Client: The target is the tRNA(fMet)-specific endonuclease VapC: MKTSGDAAFLIDTYAWVEYFIGSKRGEKVKKIIEDENNTILTPECCLAEIKGWAIRENVDFEELYSITRKVSDIRCILTRDWLDAATIRSELRKTKKGFGMMDALIIAQQKRTACKVVSGDPHFEHLKDVIFI
The starting nanobody is: EVQLVESGGGLVQPGRSLTLSCAASGFFIIVFAMGWYRQAPGKQRELVAAISNGDTKYADSVKGRFTISRDNAKNSIYLQMNSLRPEDTALYYCAASRPRNPGDPLYWGQGTQVTVSS

The predicted pose of the binder on its target:
């Protein structure tokens, strides 16, 4: 029996962008996303961030949205997630200056869904249940 | 791994047509400015055609004869080359650039040879 984590992964904006552009960090994301045994989740709040990136890069967001919906399940944000995120952010800011509400929201969703976060954002490095790329 | 693989080159008579294909893997072409470049013997590599987010550009020497297109589902771009001339003889390369740095390709294919002779 493997001692590694579960087969469900929450892919944040950083990881999605690396996957789209095919960077070296994106190769790790690709292996996770394209393993048909894995369940791939996208936080709803990350869609707004992906669209922001697409606008800045002059990229057609509708094509990225189509890919994201094809390979992942987009997870709604609950009021509970927002409230938990406020608590999580307050605690993490004691040691991680600038830890944002969106990052805390991703952690709240991760805890509720019992999955691992895939990210290359330095704020997530060394956090529990994170696949840092 | 990132790859661009060109195909469709060959020897053709003047006035005929060819379609070049470039299949990309390891990245999504929709996030790049994609282009066809060519290099004739003894000459510098030159841009032939480019496509970025629906906008196209062509070298003056090929306008009206060549058409670049893309198929996002196949992650591929194409160059339809009509009314070929001997001066179109060159090694044709597929390339990908970030849209903000279109003149500085990050990824290149190995090229496909097009020879136009009577």
């Amino acid at each position: 029996m493997k001692t590694s984590g579960d087969a469900a992964f929450l892919i944040d904006t950083y990881a999605w962008v690396e996957y789209f552009i095919g960077s070296k960090r994106g190769e790790k994301v690709k292996k996770i996303i394209e393993d048909e045994n894995n369940t791939i989740l996208t936080p709803e709040c990350c869609l707004a961030e992906i669209k922001g990136w697409a606008i800045r890069e002059n990229v057609d967001f509708e094509e990225l949205y189509s890919i994201t919906r094809k390979v992942s399940d987009i997870r709604c944000i609950l009021t509970r997630d927002w409230l938990d995120a406020a608590t999580i952010r307050s605690e993490l800011r004691k040691t991680k200056k600038g830890f944002g509400m969106m990052d805390a929201l991703i952690i709240a969703q991760q805890k509720r869904t019992a999955c691992k976060v895939v990210s290359g954002d330095p704020h997530f490095e060394h956090l529990k249940d994170v696949i840092f790329i | 791994e990132v790859q661009l693989v060109e195909s469709g080159g060959g020897l053709v008579q003047p006035g005929r047509s060819l379609t070049l294909s470039c299949a990309a893997s390891g990245f999504f072409i929709i996030v790049f400015a994609m282009g066809w470049y060519r290099q004739a013997p003894g000459k510098q590599r030159e841009l032939v055609a480019a496509i970025s987010n629906g906008d196209t550009k062509y070298a003056d020497s090929v306008k009206g004869r060549f058409t670049i297109s893309r198929d996002n589902a196949k992650n591929s771009i194409y160059l339809q080359m009509n009314s070929l001339r001997p001066e179109d003889t060159a090694l044709y390369y597929c390339a990908a650039s970030r849209p903000r740095n279109p003149g500085d390709p990050l990824y290149w294919g190995q090229g496909t040879q097009v020879t136009v002779s009577s």

Consultant: All structures and outcomes here are computed predictions, not measurements.

Client: In the binder, F27 of CDR1 rests on target I21, and R100 of CDR3 forms a salt bridge with target E57. Is binding lost with F27I and R100Y?

Consultant: Yes, predicted binding declines. I27 only grazes target I21 and G22, Y100 hardly reaches E57, and binder F28 loses its backbone hydrogen bond to target F20. Lost packing or lost charge pairing could be responsible. The start remains the baseline.

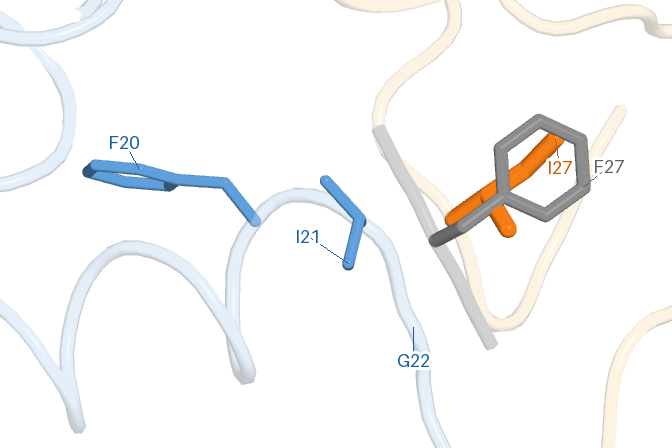
F27I near target F20, I21 and G22, with the old side chain gray, the new one orange and target residues blue. Each close-up shows one of several predicted models, with close polar atoms joined by dashes; the discussion ignores those that don't recur across predictions.

Client: Binder I30 in CDR1 lies against target E63 and L64, while binder D55 in CDR2 has no stable contact. Can I30V with D55N be regarded as beneficial?

Consultant: Yes, it is predicted to be, and this mutant becomes the baseline. V30 keeps only target E63, and N55 finds no steady partner, so the contacts don't explain the gain.

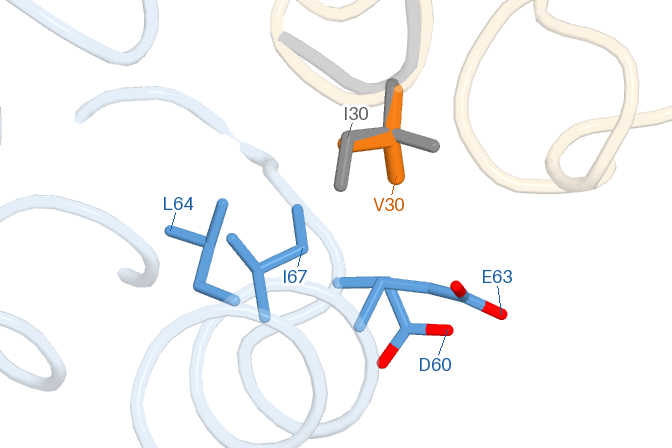
I30V near target D60, E63, L64 and I67.

Client: Binder V31 in CDR1 nestles among target F20, I21, W53, V59 and L64. Binder R98 in CDR3 leans on target W53 and pairs with E57. Does the V31F, R98F mutant bind more tightly or more loosely?

Consultant: Far more loosely, by prediction. No reliable binding mode emerges. Phenylalanine may overcrowd the hydrophobic site around position 31, and at 98 it cannot form a salt bridge.

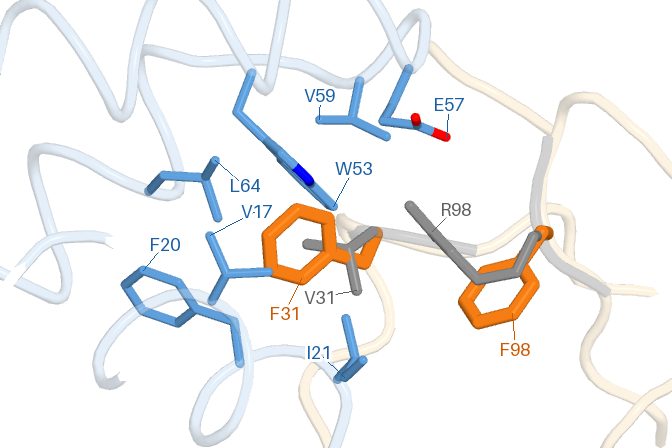
V31F and R98F near target F20, I21, W53 and E57.

Client: In CDR1, G26 brushes target G22 and F27 covers target I21. Do G26T and F27M improve on the baseline?

Consultant: No, modelled binding declines. T26 skims target Y19 and G22, while M27 only brushes F20, I21 and G22. Flexible methionine may replace a flat ring poorly, or threonine may strain the loop.

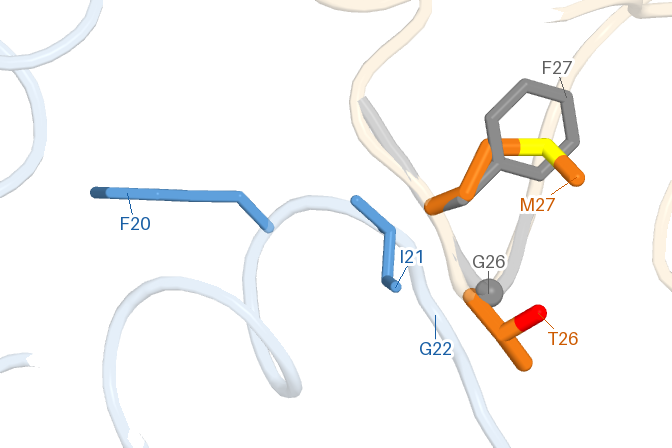
F27M and G26T near target F20, I21 and G22.

Client: Binder F27 and F32, both in CDR1, press on target I21. What's the outcome of F27Y with F32E?

Consultant: A large predicted reduction, with no dependable placement of the binder. A charge beside hydrophobic I21 is plausibly costly, though the tyrosine hydroxyl may contribute.

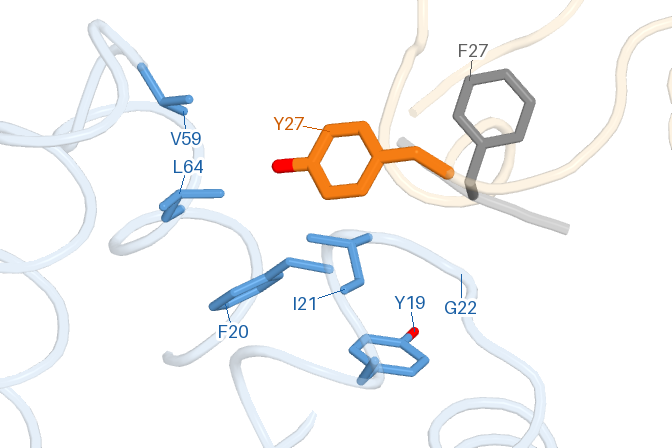
F27Y near target Y19, F20, I21 and G22.

Client: Binder F28 in CDR1 sits against target Y19, F20 and I67. Binder N53 in CDR2 hydrogen-bonds to target N58, including its backbone. Evaluate F28L with N53H.

Consultant: It probably falls far below the baseline. L28 keeps the backbone bond to target F20 but loses Y19, and binder F27 loses its packing on I21. H53 lies against target N58, V59 and D60 without the hydrogen bonds. Leucine may be too small for the aromatic patch, but neither substitution is isolated.

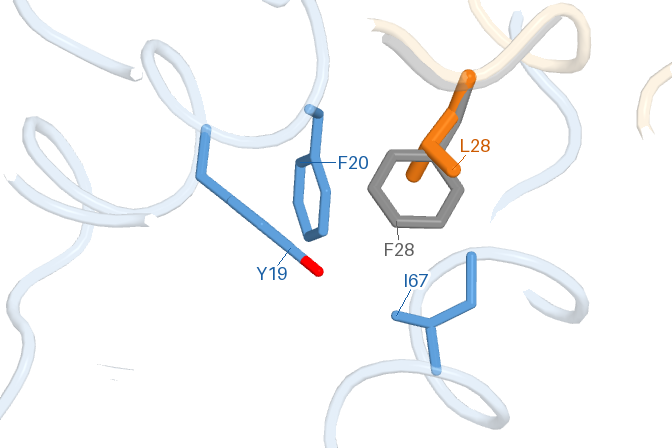
F28L near target Y19, F20 and I67.

Client: Binder F28 spans that same patch, and Y107 in CDR3 hydrogen-bonds to the backbone of target I21. Is binding lost with F28I and Y107L?

Consultant: Yes, predicted binding drops sharply. I28 retains only target F20, L107 has no stable contact, and binder F27 again loses its hold on I21. Both aromatic residues may help seat the loops.

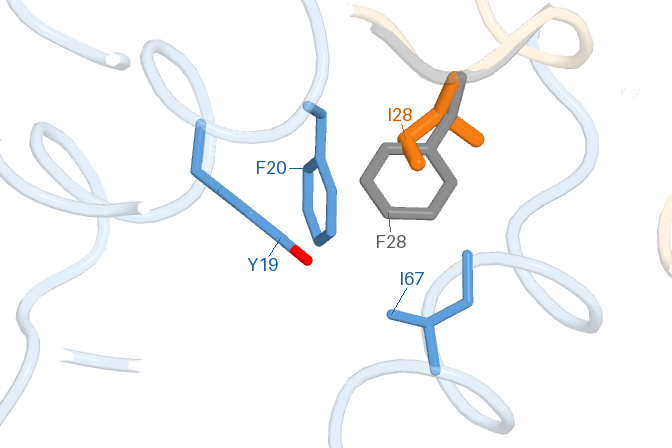
F28I near target Y19, F20 and I67.

Client: Binder V31 occupies the hydrophobic site, and P99 in CDR3 grazes target E57 and V59. Is V31I with P99A beneficial?

Consultant: No, it is computed to be strongly detrimental. I31 loses target W53, and A99 skims E57 and N58. Binder F27 and framework N72 also stop packing against target I21 and E63, respectively. Extra bulk may displace CDR1, or losing proline may loosen CDR3.

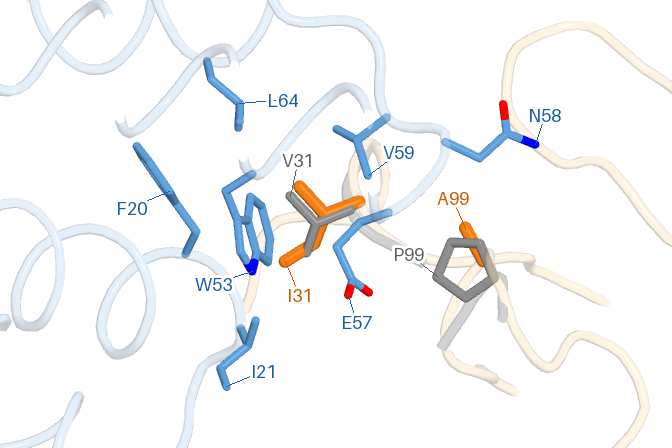
V31I and P99A near target F20, I21, W53, E57 and V59.

Client: Take V31I alone, where the valine meets target F20, I21, W53, V59 and L64. Is binding tighter or looser than the baseline's?

Consultant: Much looser in the prediction, with no trustworthy pose. One added carbon is enough, which suggests that this site has very little room.

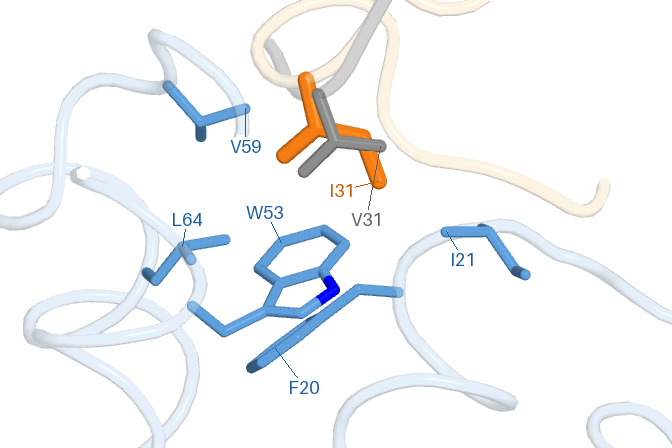
V31I near target F20, I21, W53, V59 and L64.

Client: Binder F28 contacts target Y19, F20 and I67, and binder R100 pairs with target E57. Does F28W with R100N improve binding?

Consultant: No, predicted binding is on a par, so the baseline stays. W28 keeps those contacts and adds a hydrogen bond to target Y19. N100 still touches E57 but trades the salt bridge for a hydrogen bond to the target's R56 backbone. Binder N72 loses its packing on E63. Both substitutions seem tolerated, although their effects could cancel.

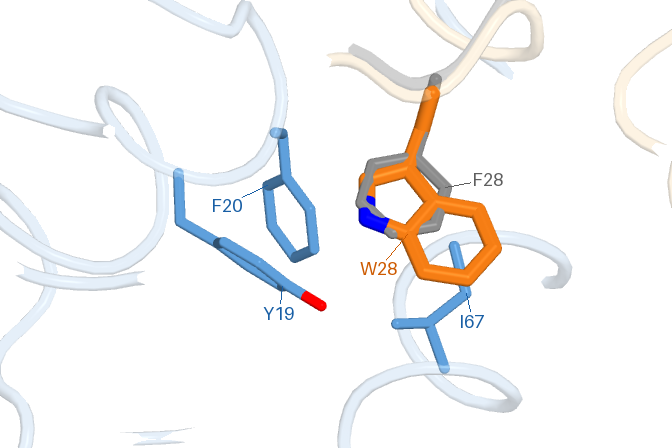
F28W near target Y19, F20 and I67.

Client: Binder F32 rests on target I21, and binder R98 engages target W53 and E57. What's the outcome of F32L with R98S?

Consultant: A steep reduction in modelled binding. Neither new residue holds a contact, and binder Y107 loses its bond to target I21. The shorter side chains probably cannot reach.

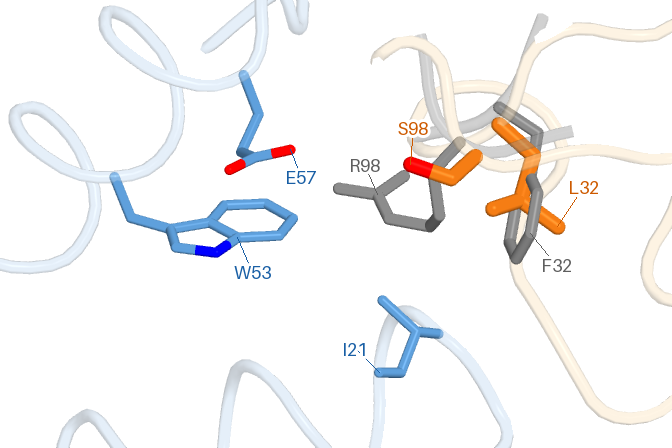
R98S and F32L near target I21, W53 and E57.

Client: Binder N53 touches and hydrogen-bonds to target N58. Evaluate N53L.

Consultant: It probably matches the baseline and isn't carried forward. L53 lies along target N58, V59 and D60, so broader packing may offset the missing hydrogen bonds.

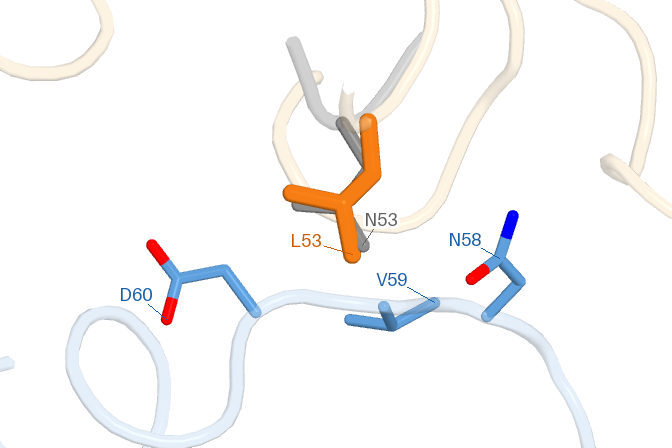
N53L near target N58, V59 and D60.

Client: Binder F28 covers target Y19, F20 and I67, while binder R98 meets target W53 and E57. Is binding lost with F28S and R98I?

Consultant: Yes, predicted binding falls heavily, and no convincing complex emerges. Serine presumably leaves the hydrophobic patch uncovered, and isoleucine offers E57 no charge.

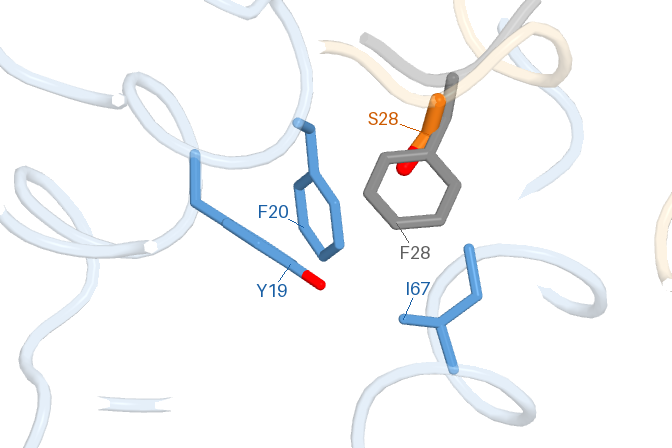
F28S near target Y19, F20 and I67.

Client: Binder G26 lightly touches target G22. Can G26Y be considered beneficial?

Consultant: No, it is predicted to be detrimental. Y26 reaches target K30, but binder R98 loses its salt bridge to E57 and binder Y107 its bond to I21. The new side chain may shift how the binder sits.

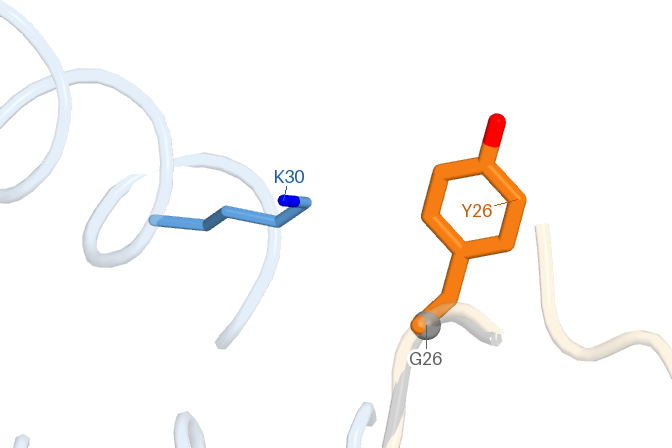
G26Y near target K30.

Client: And with G26T alone, at that glycine beside target G22, is binding tighter or looser?

Consultant: Looser, as modelled. T26 still just grazes G22, so contacts don't explain it. Since tyrosine also does worse, the loop may need the backbone freedom of glycine.

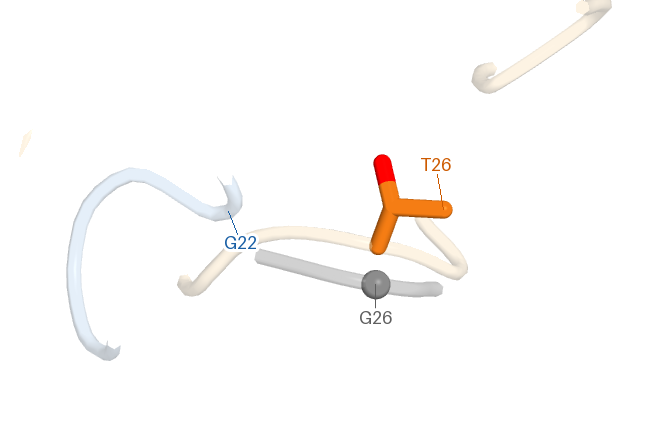
G26T near target G22.

Client: Binder V31 is surrounded by target F20, I21, W53, V59 and L64. Does V31A improve on the baseline?

Consultant: Yes, predicted binding improves, and this mutant becomes the baseline. A31 only lightly touches target F20, I21, W53 and V59. Given how the larger residues fare, alanine probably relieves crowding and lets its neighbours settle.

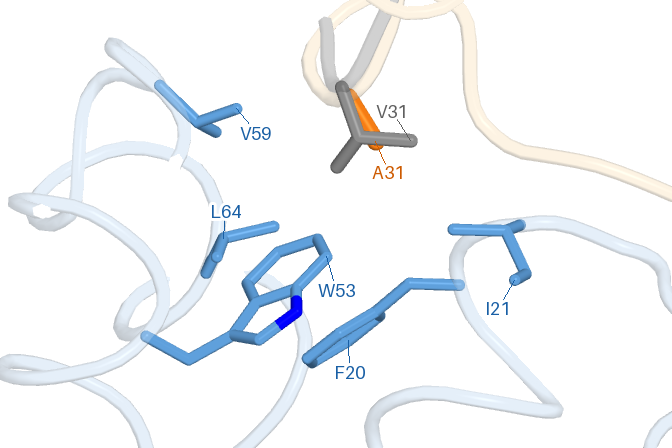
V31A near target F20, I21, W53, V59 and L64.

Client: Binder F32 leans on target I21, and binder P99 skims target E57, N58 and V59. What's the outcome of F32V with P99R?

Consultant: A predicted reduction. V32 barely reaches target I21 and V59, while R99 lies against E57 and N58 and makes a backbone hydrogen bond to E57. Binder A31 gains packing on target F20, and binder S52 and N53 bond to the backbones of N58 and D60. However, N53 loses its N58 backbone bond, and binder R98 and R100 lose packing on W53 and E57. The gains apparently don't cover the losses.

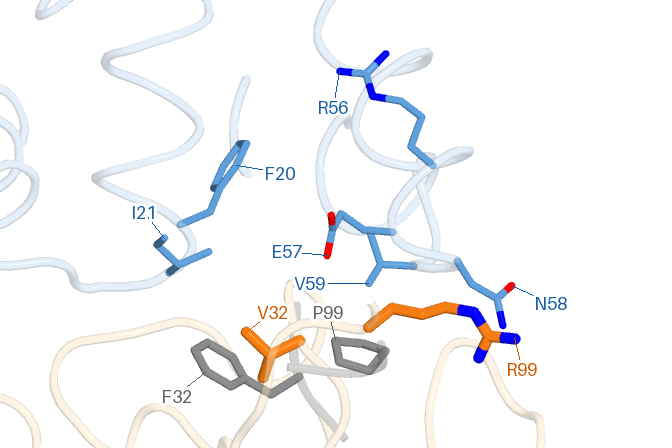
P99R and F32V near target I21, E57, N58 and V59.

Client: Binder N55 in CDR2 has no steady partner on the target. Evaluate N55E.

Consultant: It probably matches the baseline and isn't kept. E55 makes no stable contact either, which likely explains why the charge matters little.

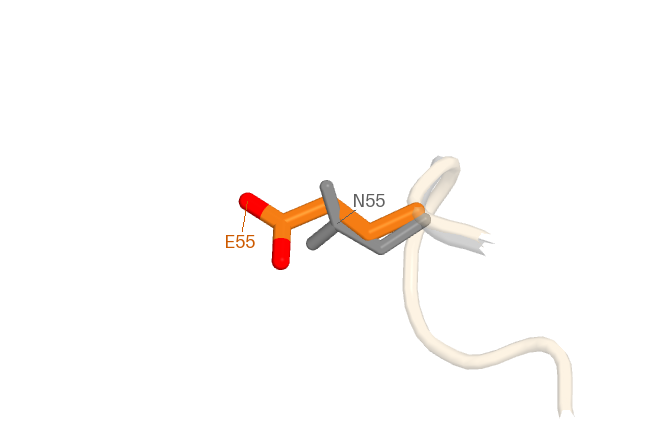
N55E, with no target residue near enough to draw.

Client: Which design is best overall?

Consultant: The one carrying I30V, V31A and D55N, predicted to bind far better than the start: EVQLVESGGGLVQPGRSLTLSCAASGFFIVAFAMGWYRQAPGKQRELVAAISNGNTKYADSVKGRFTISRDNAKNSIYLQMNSLRPEDTALYYCAASRPRNPGDPLYWGQGTQVTVSS

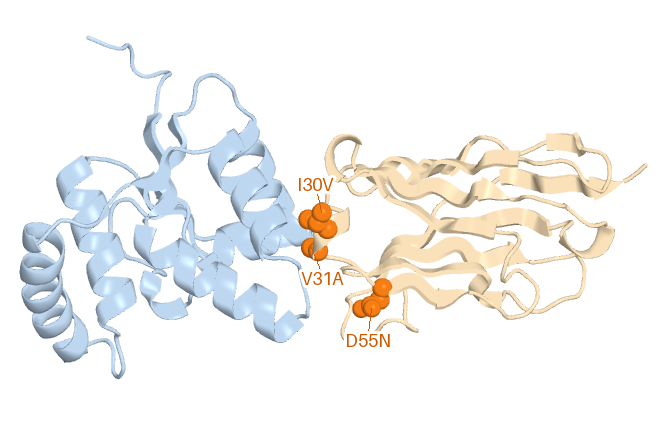
The final complex, with the target pale blue, the binder pale orange and side chains that differ from the start as orange spheres.

Client: What does this target want from a binder?

Consultant: The predictions favor an aromatic CDR1, with phenylalanines at 27 and 32 against target I21 and a large ring at 28 over target Y19, F20 and I67. In CDR3, they favor R98 against target W53 and E57, and Y107 bonding to the target backbone at I21 and G22. These preferences come from paired substitutions, so each is an inference.

Single substitutions support glycine at binder position 26 and a small residue, alanine, at 31. Binder V30 and N72 contact target E63, while positions 53 and 55, and perhaps 100, allow some variation. The predictions argue against adding bulk at 26 or 31, replacing the CDR1 rings with aliphatic or polar side chains, and giving up the arginine at 98.